The target is an anti-sigma factor antagonist from Streptomycetaceae.

Target sequence: MFSVEVRQEERGTVLVLRGELDFDSAVQLDEAGHRGPGAAASGPVVVDLAALTFCDSSGISALLRLYRDLSAQGRALRLAAVPPTVRRLFTLTGLDQIFTVHADVHEALAAAPAGPDTAPGAGAPAPQNRKESA

Starting nanobody, numbered sequentially along the chain: QVQLQESGGGLVQPGGSLRLSCAASGFTDDDLLMSWVRQAPGEGREWVSYIIPIIDKTYYARSVKGRFTIARDNVKNTLYLLMDSLKSDDTAVYYCARSTLSVGRGLLVTHWGQGTQVTVSS

In silico complex, binder last:
């Protein structure tokens, strides 16, 4: 079962994810991202991935929608405790240059506002496929 | 069923320009990446550029950065590659590709086009 717990902290909002973020559960993250930070809240939004057990492209797309929506509000999205398998997906797609990643929620909430993201294309890994699909 | 069809290739002199198009038909909602990949004679496939449509973020291989531009027209469901300052080294078959993530496999190309030839020769 997938769940999102919203916690308001002094320095920002934390979305705690548990279980599998995939096609069936992505809407729960969308809803929590829309509802959880609140209109009066400020500071970064931190997604805690420590209890995430699975993530596929639907899950990555949900994180990207959250990033896009928060960026439109002028708010930072930070990721905490990204599991190795998810981090590997980020590296393969170059998304580790978009998502600011921290070891844990405490570090993510304590971080100073980041500067602008790195320009696209610089140092990004190439998409890899050893075999044609279709 | 998704199909990709490239067009716009041809013969061009060094320093010239071309615009490649990739028309898509069928369903596209689940793809994470849209990309251009090329294959020069006697070589393996080399990625050229990709876009992440959700955030409209683009990436380029070092060899083409500053010369090529990837763009997407969401209304026409068409991916473009605008190529300027072409060099002989850019001679290749250019493929349009769509990719997603596969658990345990990483990035997976789900659909390939048939390719369009670009030849840069004086």
């Amino acid at each position: 079962m997938f769940s999102v717990e919203v916690r308001q902290e002094e320095r920002g909002t934390v979305l705690v994810l548990r279980g599998e973020l995939d096609f069936d559960s992505a809407v729960q993250l969308d809803e929590a991202g829309h509802r959880g930070p609140g209109a009066a809240a400020s500071g970064p939004v931190v997604v805690d991935l420590a209890a995430l057990t699975f993530c596929d492209s639907s899950g990555i797309s949900a994180l990207l929608r959250l990033y896009r929506d928060l960026s439109a509000q002028g708010r930072a999205l930070r990721l905490a405790a990204v599991p190795p398998t998810v981090r590997r997906l980020f590296t393969l797609t170059g998304l580790d240059q978009i998502f600011t990643v921290h070891a844990d929620v405490h570090e993510a909430l304590a971080a100073a506002p980041a500067g602008p993201d790195t320009a696209p294309g610089a140092g990004a890994p190439a998409p890899q496929n050893r075999k044609e699909s279709a | 069923q998704v199909q990709l069809q490239e067009s716009g290739g041809g013969l061009v002199q060094p320093g010239g320009s071309l615009r490649l198009s990739c028309a898509a038909s069928g369903f596209t909602d689940d793809d994470l990446l849209m990309s251009w990949v090329r294959q020069a004679p006697g070589e393996g496939r080399e990625w050229v550029s990709y876009i992440i449509p959700i955030i409209d973020k683009t990436y380029y291989a070092r060899s083409v950065k500053g010369r090529f531009t990837i763009a997407r027209d969401n209304v026409k469901n068409t991916l473009y590659l605008l190529m300027d300052s072409l060099k002989s080294d850019d001679t290749a078959v250019y493929y349009c590709a769509r990719s997603t993530l596969s658990v345990g496999r990483g990035l997976l190309v789900t659909h390939w086009g048939q390719g369009t030839q670009v030849t840069v020769s004086s």

All structures and outcomes here are computed predictions, untested by experiment.

Q: The binder's Leu33 grazes target Thr93, its Leu107 rests on target Pro127, and its Thr110 has no lasting contact. What do L33A, L107I and T110S do together?

A: Predicted binding is weaker, so the starting design stays. The variant cannot be placed reliably on the target, and no single substitution can be blamed.

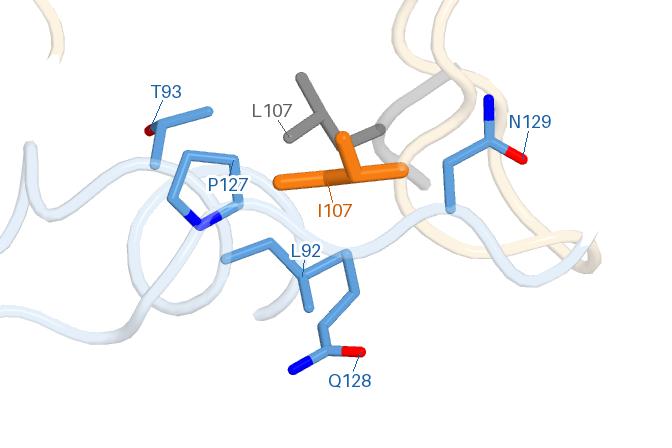
L107I is overlaid on the earlier pose, with the old side chain gray, the new one orange, and target residues including Leu92 and Pro127 blue. Each close-up shows one of several predicted models, with close polar atoms joined by dashes; the text goes by what most predictions agree on, which may be fewer bonds.

Q: Binder Thr100 hydrogen-bonds to target Ser57, while binder Asp56 and Ser102 make no consistent contact. How do D56G, T100S and S102R fare?

A: They come out ahead in the prediction and are carried forward. Ser100 only brushes target Ser57, and the other new residues find no stable partner, so the contacts do not explain the gain.

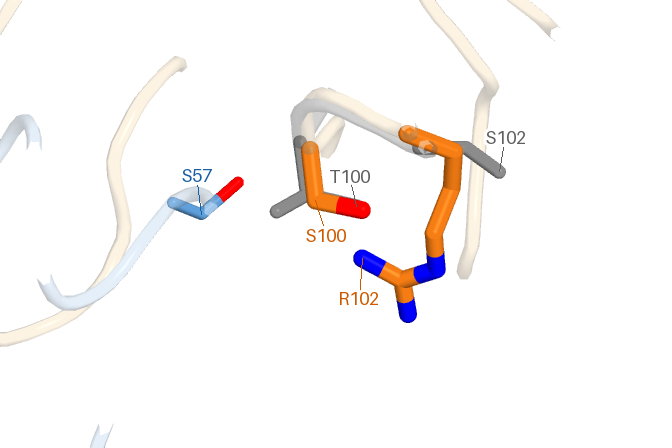
T100S and S102R are shown with target Ser57.

Q: Binder Leu32 lies against target Ile60. What happens when L32V shortens it?

A: Predicted affinity is far lower, and leucine stays. No dependable pose emerges. Valine is also hydrophobic, but it branches closer to the backbone and may lack the reach this contact needs.

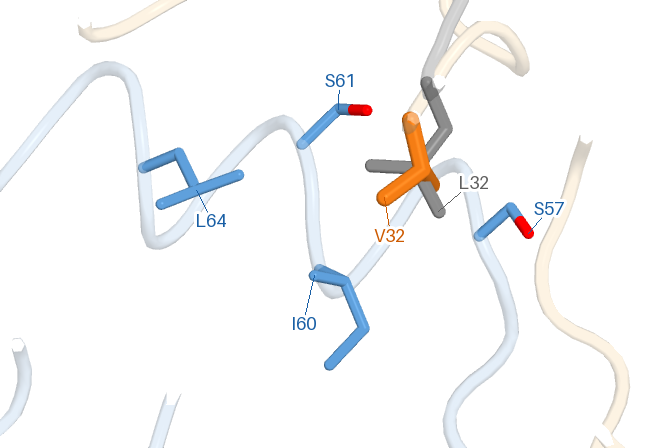
L32V is shown with target Ser57, Ile60, Ser61 and Leu64.

Q: What about L107F, which puts a ring where the binder's leucine meets target Pro127?

A: The variant is predicted to bind worse and is dropped. Its placement is uncertain, so a poor fit for the larger ring is only a guess.

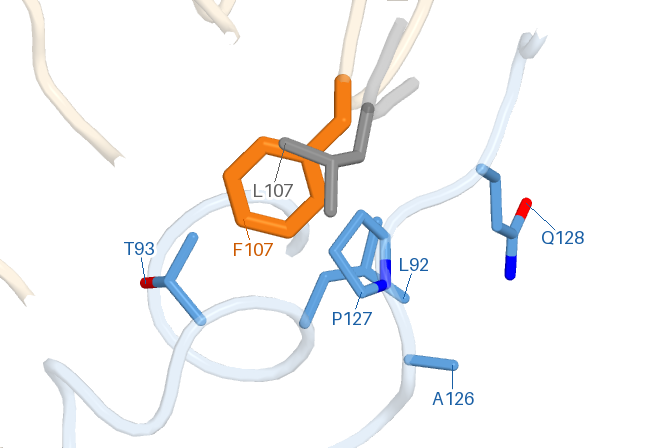
L107F appears near target Leu92, Thr93 and Pro127.

Q: Binder Ile55 nestles among target Leu64, Tyr67 and Ile98. What does I55R do?

A: Predicted binding is much weaker, so isoleucine remains. There is no trustworthy pose, but a charged group would probably be costly to bury in such a hydrophobic patch.

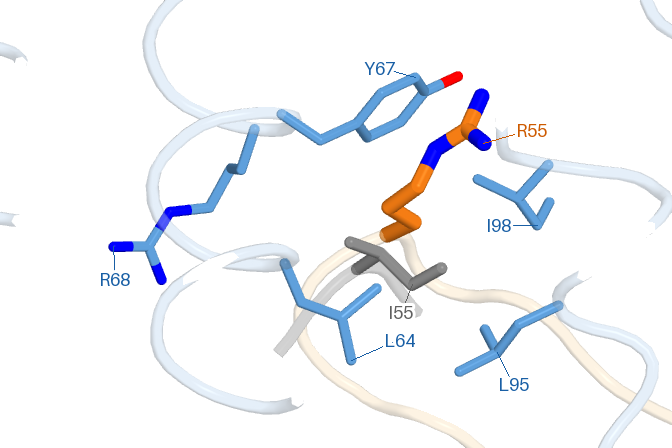
I55R is laid onto the earlier pose beside target Leu64, Tyr67 and Ile98.

Q: Binder Leu101 touches target Leu89 and Thr93, and its backbone hydrogen-bonds to target Ser57. Binder Met34 and Ser99 lack regular contacts. What follows from M34L, S99N and L101V?

A: Predicted binding is greatly improved, making this the best design so far. In a shifted pose, Val101 keeps target Leu89, settles against Ser57 and adds a backbone-to-backbone hydrogen bond with it. Binder Arg102 now meets target Phe54 and Asp56, and the backbone of binder Asp29 bonds to target Ser61. The shorter valine may let the CDR3 loop sit closer, although Leu34 and Asn99 could contribute without engaging the target.

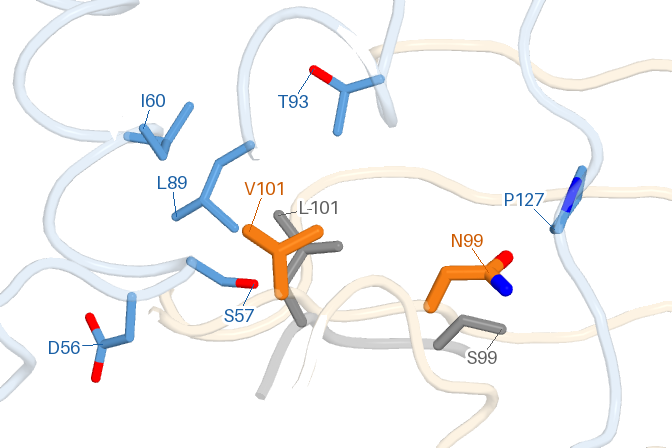
L101V and S99N are shown with target Asp56, Ser57, Leu89 and Thr93.

Q: Binder Asp29 bonds to target Ser61 and forms a salt bridge with Arg65. Binder Ile55 sits in its hydrophobic patch, and Ser35 has no fixed partner. How does a step with D29E, S35F and I55L turn out?

A: It comes out far behind in the prediction and is discarded. Leu55 keeps the patch and adds target Arg68, but Glu29 loses the salt bridge. The pose moves, costing binder Tyr50 its bond to target Thr93 and binder Ile52 its contact with target Leu95. Phe35 gains no contact, though its bulk may disturb the binder.

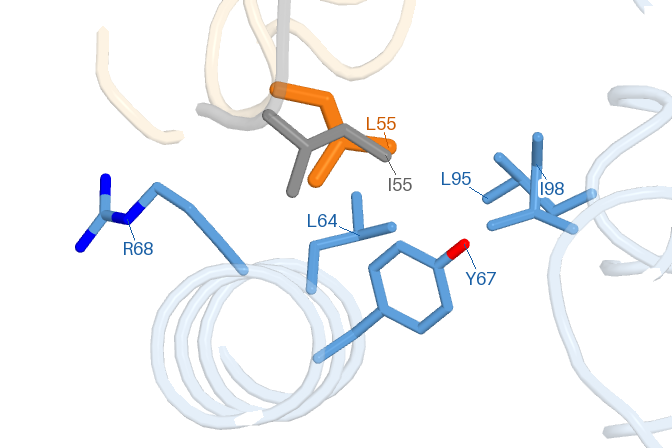
I55L is shown among target Leu64, Tyr67, Arg68 and Ile98.

Q: Binder Asp30 hydrogen-bonds to target Ser57 and Ser58. Binder Val103 pairs backbones with target Cys55 and touches Thr85, while neighboring Gly104 has no steady partner. What do D30Q, V103I and G104S bring?

A: Predicted affinity is lower, and none is kept. Gln30 only skims the target. Ile103 reaches target Phe54 but loses the backbone bond, and binder Arg102 lets go of Phe54. The lost hydrogen bonds may outweigh the new packing.

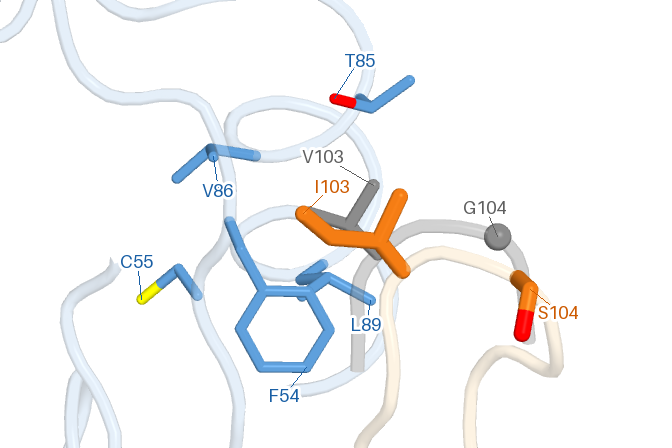
V103I and G104S appear with target Phe54, Cys55 and Thr85.

Q: Binder Leu32 touches target Ile60, binder Tyr50 bonds to the backbone of target Thr93, and binder Ile54 lies along target Ser61, Leu64, Arg65 and Arg68. What is the effect of L32N, Y50L and I54H?

A: Predicted binding is sharply reduced, so the set is dropped. No reliable pose is found. Making two hydrophobic positions more polar and removing the tyrosine hydroxyl could each play a part.

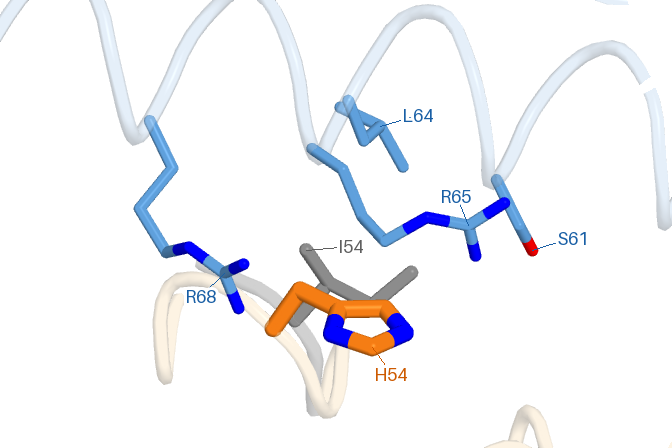
I54H is overlaid on the earlier pose with target Ser61, Leu64, Arg65 and Arg68.

Q: What if D30N removes the charge from binder Asp30, the partner of target Ser57 and Ser58?

A: Predicted binding is essentially unchanged, and aspartate stays. Asn30 keeps the Ser58 bond but not the Ser57 one, while binder Leu107 picks up target Gln128. The charge seems dispensable in this pose.

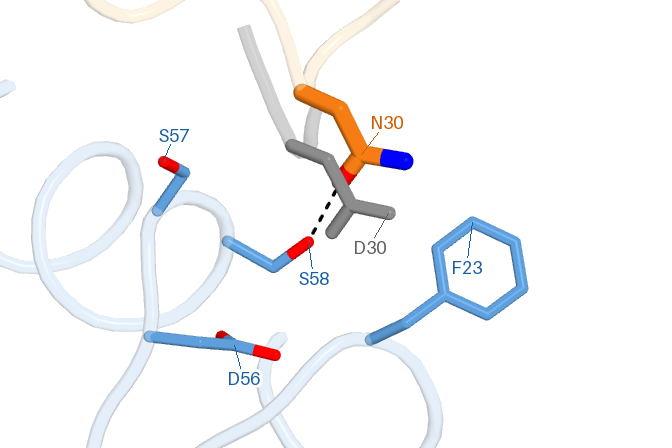
D30N is shown with target Phe23, Asp56, Ser57 and Ser58.

Q: Binder Tyr59 rests on target Gly94 and bonds to its backbone, whereas binder Ser35 and Leu108 make no sustained contact. How do S35K, Y59E and L108R perform?

A: The variant is predicted to bind far worse and is set aside. None of the new residues holds the target, the pose changes, and binder Arg102 leaves target Phe54 and Asp56. Losing the tyrosine is one plausible cause, and crowding at position 35 is another.

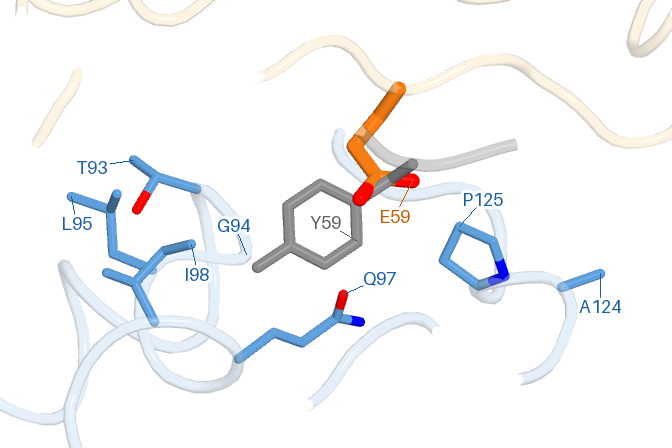
Y59E appears near target Thr93, Gly94 and Leu95.

Q: Binder Ser35 has no regular target contact. What does S35F do alone?

A: Predicted affinity is much lower, so serine is retained. Phe35 just grazes target Asn129, while binder Ile54 loses target Arg68 and binder Arg102 loses target Asp56. A large side chain here may displace the binding loops, which would also fit both earlier steps that changed this position.

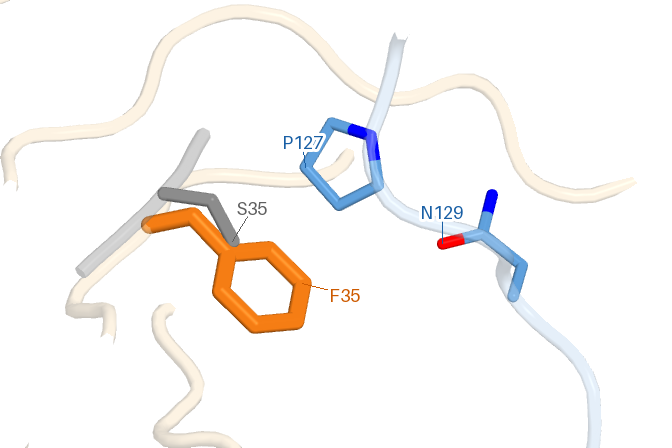
S35F is shown with target Pro127 and Asn129.

Q: Binder Leu32 meets target Ile60, binder Leu33 brushes target Thr93, and binder Ile54 follows the target helix from Ser61 to Arg68. Where do L32F, L33Y and I54L lead?

A: They come out far behind in the prediction and are not kept. Phe32 adds target Leu64 and Tyr33 bonds to the Thr93 backbone, but Leu54 misses Arg68. Binder Asp29 and Asp30 lose hydrogen bonds, and binder Ile52 loses target Leu95. The rings may gain their contacts at their neighbors' expense.

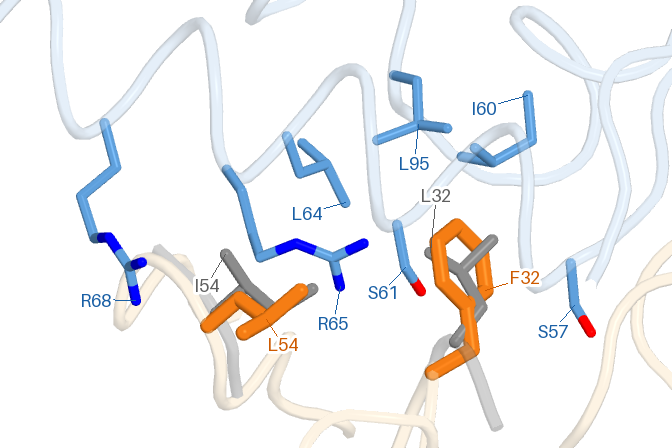
I54L and L32F appear with target Ile60, Ser61, Leu64 and Arg68.

Q: What happens when I54W alone enlarges the binder residue lying on target Ser61, Leu64, Arg65 and Arg68?

A: Predicted binding is far weaker, and isoleucine stays. The pose shifts, with Trp54 against target Ile60, Leu64, Thr93 and Ile98 and bonded to the Thr93 backbone. Binder Asp29, Asp30 and Leu32 all lose contacts, suggesting that making room for the ring dislodges the CDR1 loop.

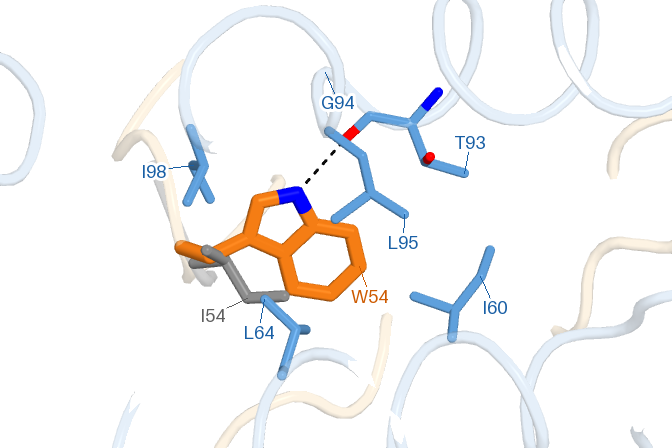
I54W is shown with target Ile60, Leu64, Thr93 and Ile98, the old binder laid onto the new pose.

Q: Binder Lys57 leans on target Ile98. What does K57F change?

A: Predicted affinity is about the same, so lysine remains. Phe57 still touches Ile98, suggesting that either side chain can supply the nonpolar surface. In the altered pose, binder Asp30 gains a salt bridge with target Arg65, perhaps offsetting hydrogen bonds lost elsewhere.

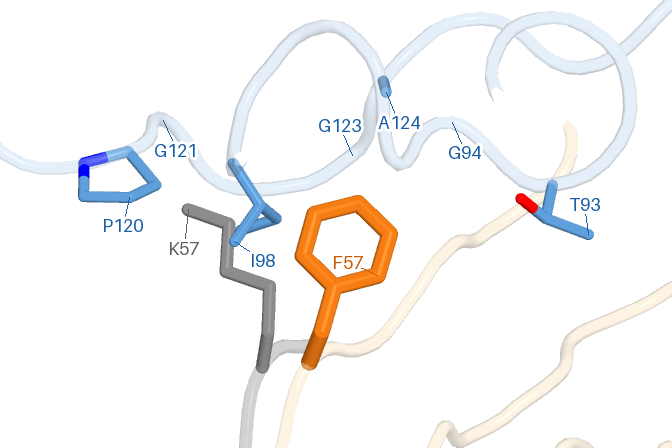
K57F appears near target Thr93, Gly94 and Ile98.

Q: Binder Leu108 has no persistent target contact. How does L108Y fare?

A: Predicted binding is stronger, and this becomes the best design so far. Tyr108 does not engage the target either. However, binder Asp30 trades its bond to target Ser58 for a salt bridge with Arg65 and takes over the Ser61 bond from binder Asp29, while binder Leu32 adds target Ser57. The effect is presumably indirect, perhaps through loop shape.

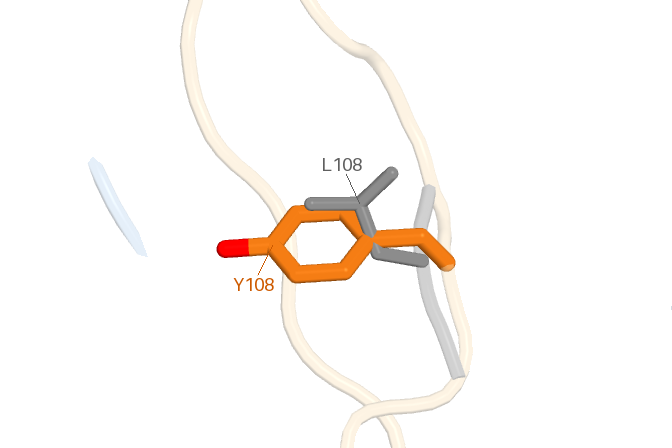
L108Y is shown with the old binder laid onto the new pose and no target residue close enough to draw.

Q: Binder Val103 touches target Phe54, Cys55 and Thr85 and pairs backbones with Cys55. What comes of V103Y?

A: Predicted binding is reduced, so valine stays. Tyr103 keeps those contacts and adds target Thr53 and Val86, and binder Ser100 bonds to target Ser57. Yet the pose moves and binder Arg102 loses target Asp56, hinting that the extra bulk unsettles the loop.

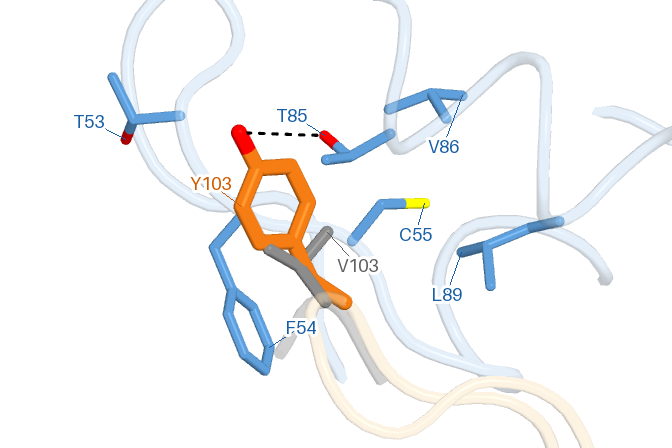
V103Y is shown with target Thr53, Phe54, Cys55, Thr85 and Val86.

The best design overall carries M34L, D56G, S99N, T100S, L101V, S102R and L108Y. It is predicted to bind far better than the start, with a confidently modelled interface.

Final sequence: QVQLQESGGGLVQPGGSLRLSCAASGFTDDDLLLSWVRQAPGEGREWVSYIIPIIGKTYYARSVKGRFTIARDNVKNTLYLLMDSLKSDDTAVYYCARNSVRVGRGLYVTHWGQGTQVTVSS

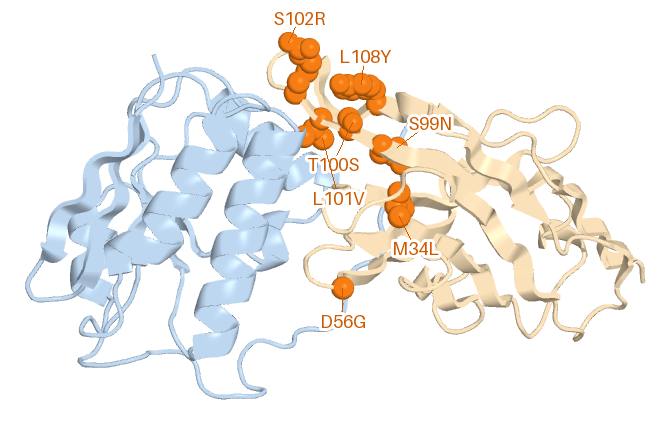
The whole final complex has the target in pale blue, the binder in pale orange, and side chains that differ from the start as orange spheres.

The predictions favor medium-sized hydrophobic side chains at binder Leu32, Ile52, Ile54 and Ile55, covering target Ile60, Leu64, Tyr67, Leu95 and Ile98. In CDR3, they favor compact valines at 101 and 103, whose backbones pair with target Ser57 and Cys55, with Arg102 lying on target Phe54 and Asp56. Binder Tyr50 and Tyr59 bond to the backbone of target Thr93 and Gly94, though neither is tested alone. Binder position 30 suits a short polar residue, and tyrosine is favored over leucine at 108.

The predictions argue against shortening binder position 32, placing a charge at 55, or adding large rings at 35, 54, 103 or 107. On this target, a bigger side chain can add contacts and still lower predicted affinity.